User: The target is a histidine phosphatase family protein from Sphingomonadales: MTGFTLHLLRHGAPALTGRMLGRTDCAETAEGVAACLDQTEELDFARLVSSPLRRAAAAADAIARRGGMTVTLDPRWREIDFGDWDGLSSADVDGDALGRFWNDPDMHAPPGGERWSTLTTRIAAAIDDIHEDTLVVTHGGAMRATLAVLFGFGQAQLWAFDLPYASVLSLRIWPGTLRQAQIIGLWP

The starting design is a nanobody: DVQLVESGGGLVQPGGSLRLSCAASGRTSSIYAMGWFRQAPGKEREFIGAIILDFDSTYYAVSEKGRFTISRDNSKNTLYLQMNSLRPEDTAVYYCAAEKGVPPINTSKNYDYWGQGTLVTVSS

Computed backbone of the complex, before any changes:
Amino acid sequence: MTGFTLHLLRHGAPALTGRMLGRTDCAETAEGVAACLDQTEELDFARLVSSPLRRAAAAADAIARRGGMTVTLDPRWREIDFGDWDGLSSADVDGDALGRFWNDPDMHAPPGGERWSTLTTRIAAAIDDIHEDTLVVTHGGAMRATLAVLFGFGQAQLWAFDLPYASVLSLRIWPGTLRQAQIIGLWP
Amino acid sequence: DVQLVESGGGLVQPGGSLRLSCAASGRTSSIYAMGWFRQAPGKEREFIGAIILDFDSTYYAVSEKGRFTISRDNSKNTLYLQMNSLRPEDTAVYYCAAEKGVPPINTSKNYDYWGQGTLVTVSS
Repeated sequence: MTGFTLHLLRHGAPALTGRMLGRTDCAETAEGVAACLDQTEELDFARLVSSPLRRAAAAADAIARRGGMTVTLDPRWREIDFGDWDGLSSADVDGDALGRFWNDPDMHAPPGGERWSTLTTRIAAAIDDIHEDTLVVTHGGAMRATLAVLFGFGQAQLWAFDLPYASVLSLRIWPGTLRQAQIIGLWP
Repeated sequence: DVQLVESGGGLVQPGGSLRLSCAASGRTSSIYAMGWFRQAPGKEREFIGAIILDFDSTYYAVSEKGRFTISRDNSKNTLYLQMNSLRPEDTAVYYCAAEKGVPPINTSKNYDYWGQGTLVTVSS
């Protein structure tokens, strides 16, 4: 059984920080892209995949240019759809509603947004399409969803992982009917 | 099945603008995404941008953001590509494409249906 490595990179600092950014196509910053370049310099991978959202795709494009590679844009790697909360800060949202979301994002999805189970379903499908060493440029929610898909982690375990901008989460995956995975690194 | 017909190509001066149209017909309710690609002579087909129809969200190749805009008719049967500040290197055959499958959205192999293409020439 041949395994492969999946590296997940959270995009760097976007132009707007402190906001719940789902589908809002907030721009990248030069500093954020530079951080992503630095964090991936020594990684080995054969494919480069990215969320098409600008804050991720810009970093992916820079990494691709450095390595002479192309980027595959896969919308399944987008951040959770925050619906009516998109672009808002936590201060702009009812605190009780926000707390319910953080504790059970499937039962208490953002109004007009995406359930946690919808996110994990599309992330699972995206992972199933990866068959070789791959770097994916994505978002904090999608990275936590990946951990949920691969390891069955609940919200309490997922929040144990600090995933700052430009962090890399590295996973070893052994494909098959009984898929197995290991966390092999977390690089802030 | 789905049929796509591009129109609006032609000769334009550098710095000019052009609006391409793509009329879609047939079983369009099954389309996941529609995209614009272009191909200059001797080059591979290049992704410009796409729209995901159920969410009406647009995405662009990083190099093209700011000059090109994708939009849809309210009936959602016509896709547009507005091209501004055109340059000689934008000279290419422009293709509209549609896919029924799930991503990726920027890989030509993933698109099931293609128009015939419309030529855009940017020349002084």

How does it sit on the target?

Advisor: Every structure and outcome here is a computer prediction rather than a measurement. Numbering is sequential along each chain and follows no antibody scheme.

The binder's CDR3 loop lies along the target strand T72–D74. Binder I105 forms a backbone-to-backbone hydrogen bond with target L73, and binder N106 hydrogen-bonds to the backbone of target V71 and L73. In CDR2, binder Y59 rests on target P52, L53 and R78, and binder I52 on target P75. From the binder's framework, V62 meets target helix residues A57 and D61, while K65 lies near the target's like-charged R54.

Each step is compared with the parent sequence, meaning the best design so far.

User: What does Y59→W do in the binder?

Advisor: Y59 packs against target P52, L53 and R78 and hydrogen-bonds to R78. With tryptophan, the design ranks far worse and has no reliable pose. The larger ring probably cannot reproduce tyrosine's fit and hydrogen bond.

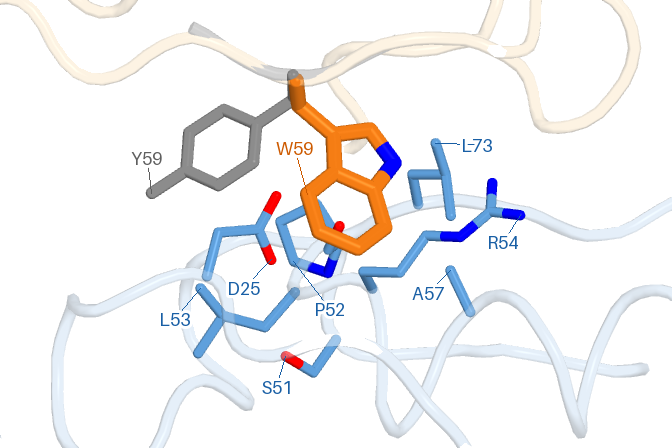
Y59→W overlaid on the parent's pose near target P52, L53 and R54, with the old side chain gray, the new one orange and target residues blue. In every panel, a dashed line is a polar contact in that particular model; a bond that most other predictions lack is treated as absent in the text.

User: And Y59→M?

Advisor: This puts a flexible chain in place of the ring lying on target P52, L53 and R78. It ranks far worse, and the binder cannot be placed confidently. Hydrophobic character alone seems insufficient here.

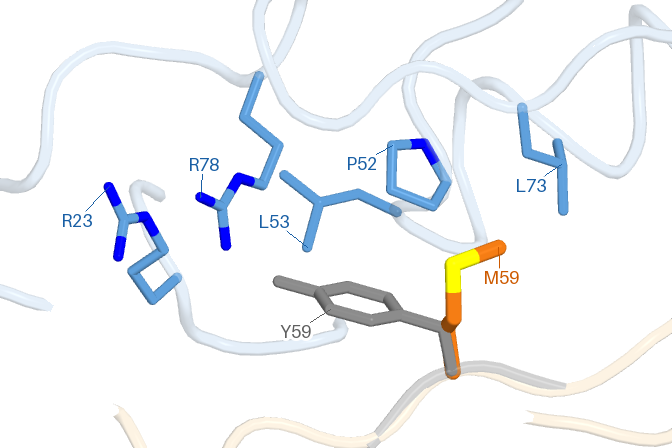
Y59→M overlaid on the parent's pose near target P52, L53 and R78.

User: What about I105→F with N106→Y?

Advisor: Both binder residues bond to the target backbone, while I105 also touches target P52, L73 and P75, and N106 touches T72 and L73. The pair ranks far worse, with no dependable pose. Two aromatic rings may crowd the strand, though neither change can be blamed alone.

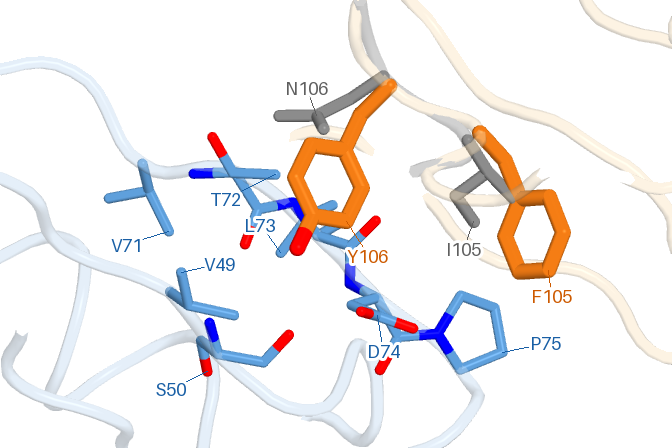
I105→F and N106→Y overlaid on the parent's pose along target V71–P75.

User: How does P104→W fare?

Advisor: Binder P104 leans on target T72. The ranking is about the same, so proline stays. Tryptophan contacts target R47, T72 and D74 and hydrogen-bonds to D74, but binder P103 loses its packing on target D74 and P75. The gains and losses may cancel.

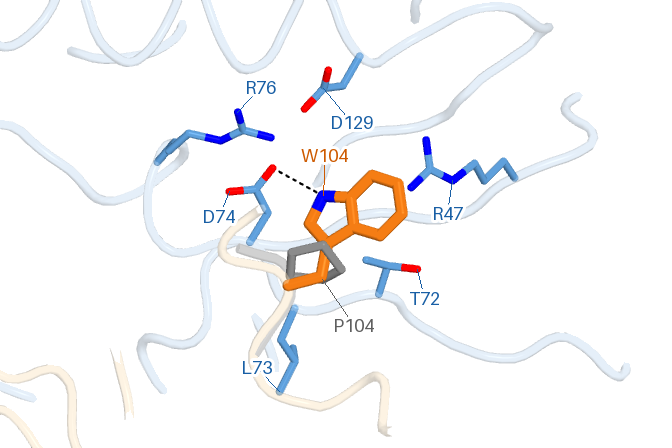
P104→W beside target R47, T72 and D74.

User: What happens with N106→G?

Advisor: Binder N106 bonds to the backbone of target V71 and L73 and lies against T72 and L73. Glycine ranks far worse, leaving the pose uncertain. Removing the side chain probably removes an anchor to the strand and may also loosen the loop.

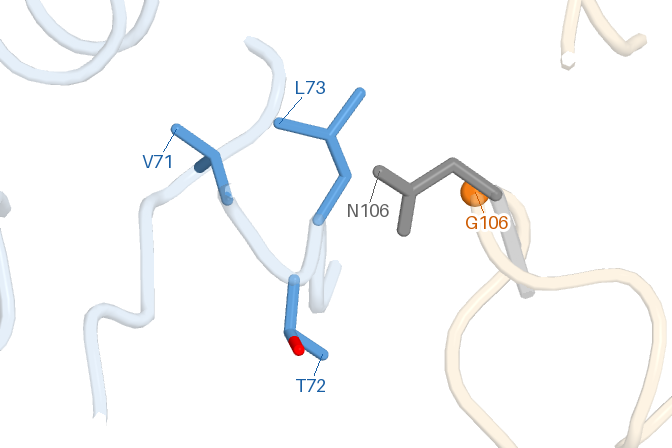
N106→G overlaid on the parent's pose near target V71, T72 and L73.

User: And F55→Y together with I105→T?

Advisor: Binder F55 only grazes target R23, whereas I105 nestles among target P52, L73 and P75. This variant ranks far worse and finds no convincing placement. A smaller, polar threonine in a hydrophobic spot is a plausible cause, but the two changes are not separated.

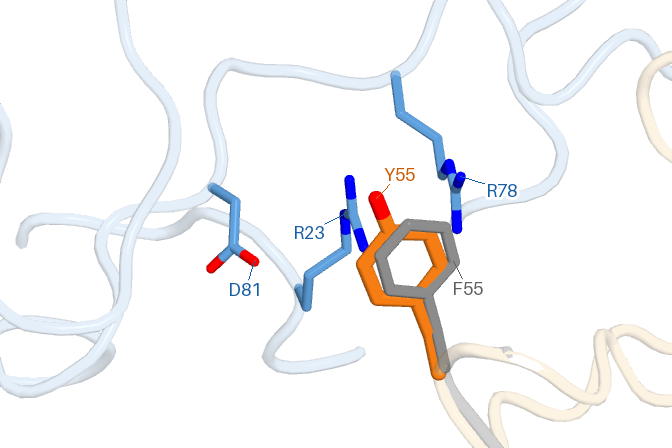
F55→Y overlaid on the parent's pose near target R23, R78 and D81.

User: What does I52→L do?

Advisor: Binder I52 sits against target P75. Leucine ranks better and enters the parent sequence. It touches the same proline, so the contacts do not explain the gain; its different branching may simply fit more comfortably.

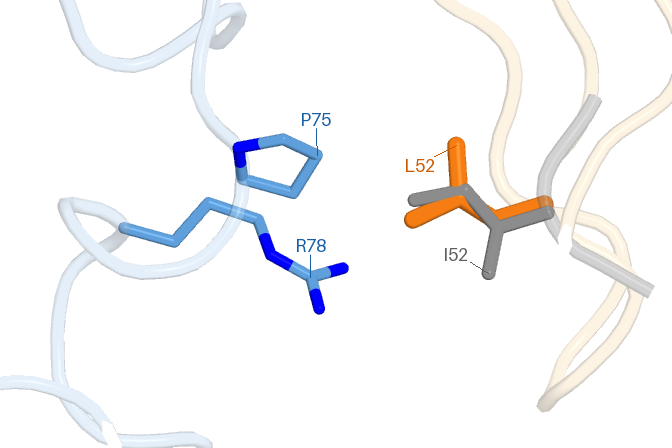
I52→L beside target P75 and R78.

User: What about the same swap in CDR3, I105→L?

Advisor: Binder I105 contacts target P52, L73 and P75. Here leucine ranks worse, so isoleucine stays. The backbone hydrogen bond and the contacts with both prolines survive, but packing against target L73 disappears. Isoleucine's branch close to the backbone probably suits that strand.

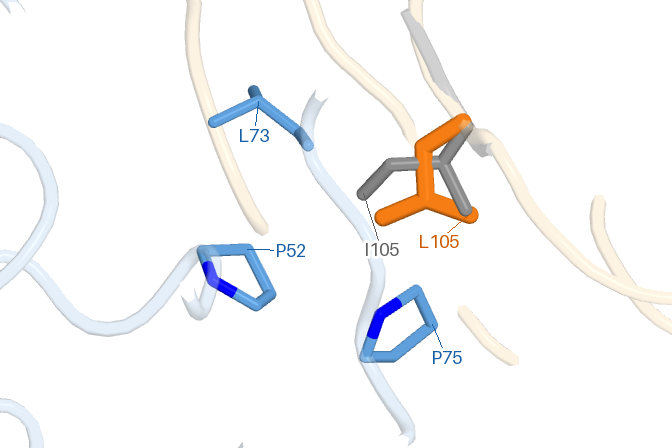
I105→L among target P52, L73 and P75.

User: How about Y59→R with P103→M?

Advisor: Binder Y59 covers target P52, L53 and R78, and P103 lies on target D74, P75 and R76. Together the changes rank far worse, without a trustworthy pose. Arginine might be repelled by target R78, although methionine's share of the effect is unknown.

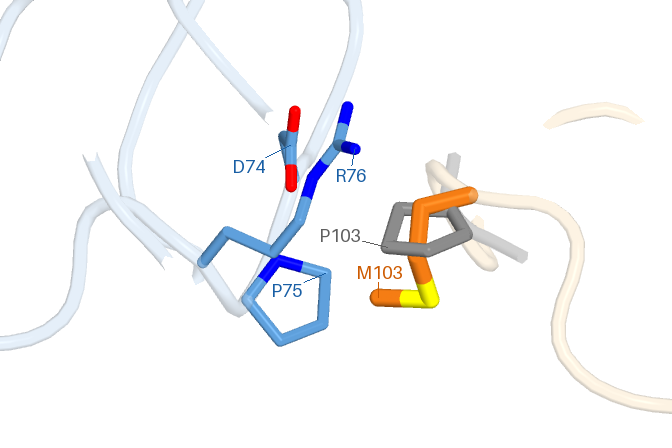
P103→M overlaid on the parent's pose near target D74, P75 and R76.

User: And Y32→F, in CDR1?

Advisor: Binder Y32 just brushes target P75. Without the hydroxyl the design ranks worse, and tyrosine is kept. Phenylalanine settles against P75, but binder N106 loses its packing on target T72, suggesting a small, unhelpful shift in CDR3.

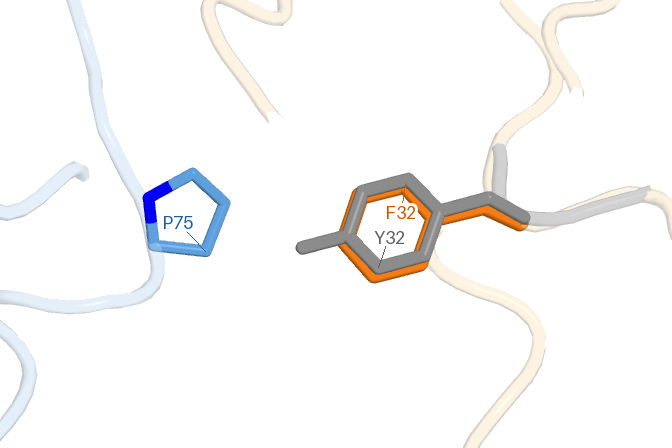
Y32→F beside target P75.

User: What comes of F55→D?

Advisor: Binder F55 makes only glancing contact with target R23. Aspartate ranks far better and joins the parent sequence. It forms a salt bridge with target R78, and binder V62 picks up target A58. The likely reason is that a negative charge suits this arginine-bearing patch better than a mostly unused hydrophobic ring.

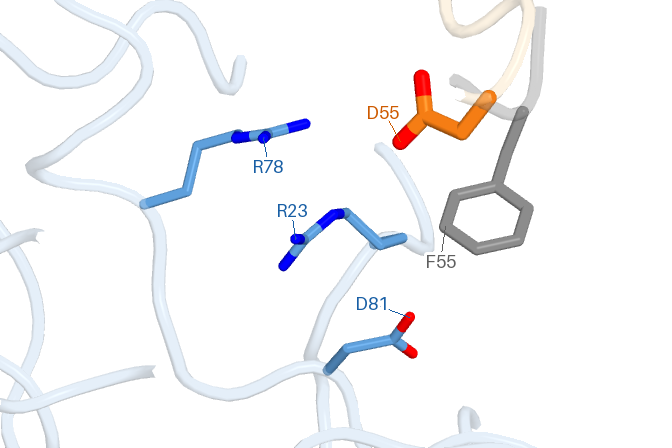
F55→D near target R23, R78 and D81.

User: What about P103→G with T107→R?

Advisor: Binder P103 rests on target D74, P75 and R76, while T107 has no consistent target contact. The combination ranks better, and both changes are carried forward. R107 hydrogen-bonds to target T70 and T72. G103 hardly reaches the target, but binder V102 now meets target R76, and binder P104 meets target D74. Glycine may let its neighbors settle closer, though this step alone cannot divide the credit.

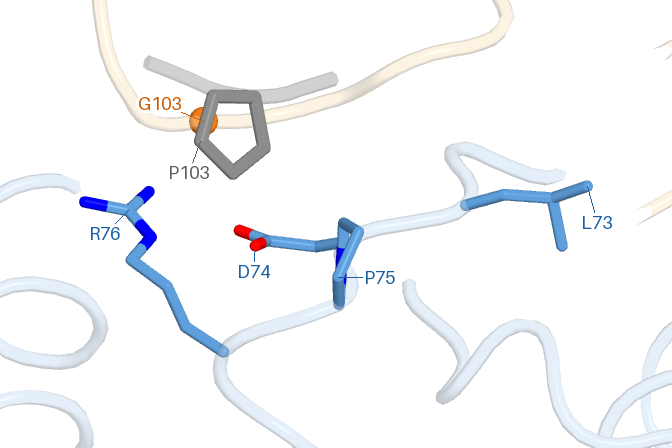
P103→G beside target D74, P75 and R76.

User: What if G103→P restores the proline while R107 stays?

Advisor: Binder G103 only skims target D74, P75 and R76. Restoring proline ranks worse, so glycine remains. Proline regains those three contacts, but binder P104 loses target D74. This isolates a benefit of glycine in this parent sequence, perhaps because it allows a backbone shape that proline forbids.

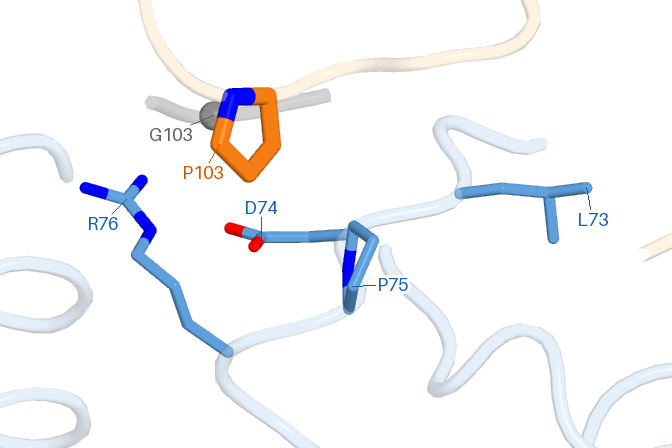
G103→P beside target D74, P75 and R76.

User: How does R107→Y compare?

Advisor: Binder R107 hydrogen-bonds to target T70 and T72. Tyrosine ranks roughly level and is not adopted. It keeps both bonds, adds one to the backbone of target V71 and packs against T72. The extra contacts bring no evident benefit, and a positive charge appears unnecessary.

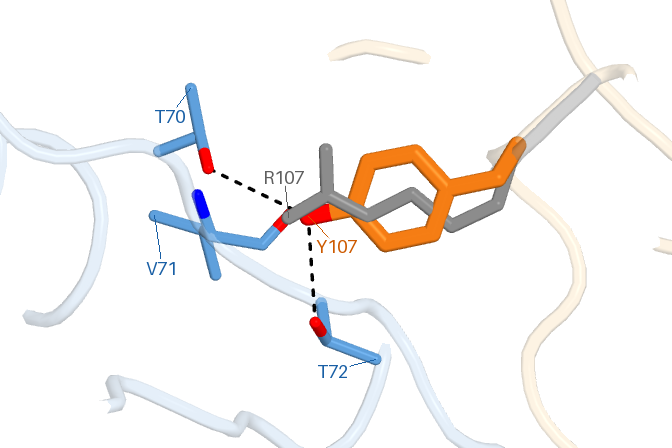
R107→Y beside target T70, V71 and T72.

User: What does I105→L do in the current parent sequence?

Advisor: Binder I105 now lies against target L73 and P75, with its backbone bonded to L73. Leucine again ranks worse and is left out. It keeps the bond and P75 and gains target P52, while binder Y32 gains target P75. However, packing on L73 is lost, as is binder P104's contact with target D74. Both leucine variants lose the L73 packing, which suggests that it matters.

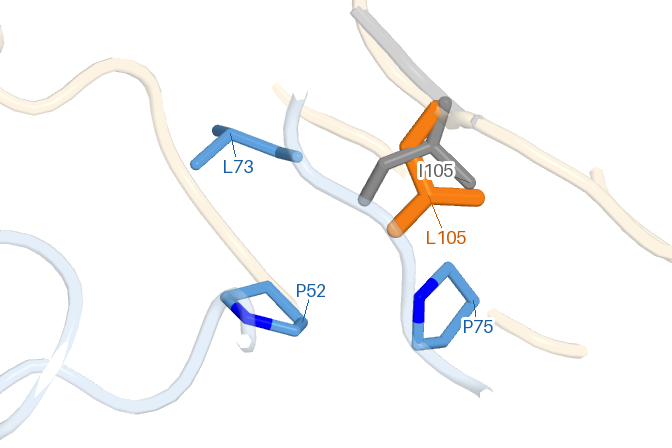
I105→L among target P52, L73 and P75.

User: And R107→Q?

Advisor: This replaces the arginine bonded to target T70 and T72 with a neutral amide. The ranking is essentially unchanged, and arginine stays. Glutamine bonds only to T72, so the T70 bond seems dispensable.

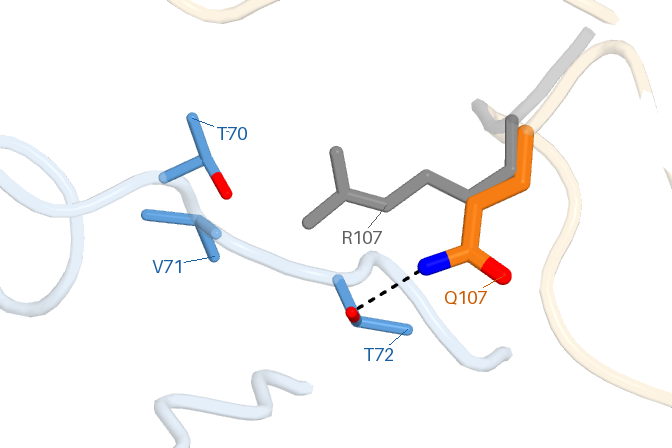
R107→Q beside target T70, V71 and T72.

User: What happens with Y59→Q?

Advisor: Binder Y59 still spans target P52, L53 and R78, with a hydrogen bond to R78. Glutamine ranks worse, so the parent sequence stands. Only the P52 contact remains, probably because a slim polar chain cannot cover the surface that the ring does.

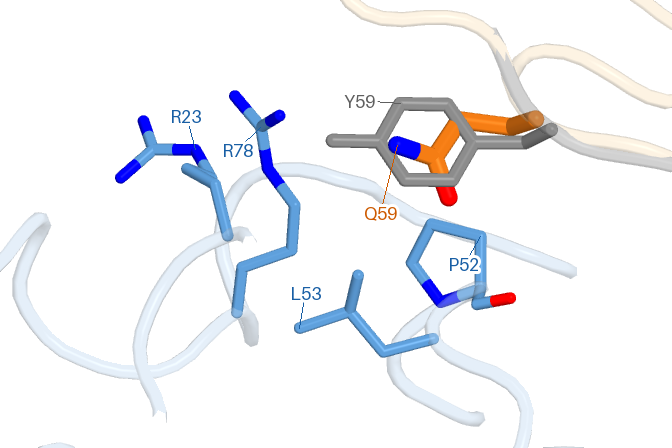
Y59→Q near target P52, L53 and R78.

User: Which design ranks best overall?

Advisor: It carries I52→L, F55→D, P103→G and T107→R: DVQLVESGGGLVQPGGSLRLSCAASGRTSSIYAMGWFRQAPGKEREFIGAILLDDDSTYYAVSEKGRFTISRDNSKNTLYLQMNSLRPEDTAVYYCAAEKGVGPINRSKNYDYWGQGTLVTVSS

It ranks far better than the start, and its interface is predicted with confidence.

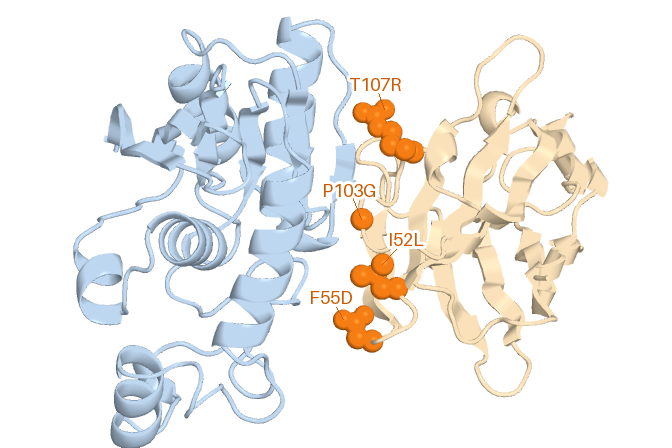
The whole final complex, with the target pale blue, the binder pale orange and side chains that differ from the start as orange spheres.

User: What does this target want from a binder?

Advisor: The predictions favor a CDR3 that holds the target's V71–P75 stretch through backbone hydrogen bonds and close packing. That means isoleucine at binder position 105, fitted against target L73, and asparagine at 106, bonded to the target backbone. Glycine is preferred to proline at binder 103, even though it touches less. Binder 107 is more permissive: arginine, tyrosine and glutamine all bond to target T72 and rank alike. Binder 104 accepts proline or tryptophan in the starting design.

In the binder's CDR2, they favor leucine at 52 against target P75, aspartate at 55 paired with target R78, and tyrosine at 59, which covers target P52 and L53 while bonding to that same arginine.

For predicted binding, avoid replacing binder Y59, removing the N106 side chain, putting leucine at 105 or taking the hydroxyl off Y32. Be wary of paired aromatic rings at 105 and 106, and of changes that gain contacts for one residue while costing a neighbor its own.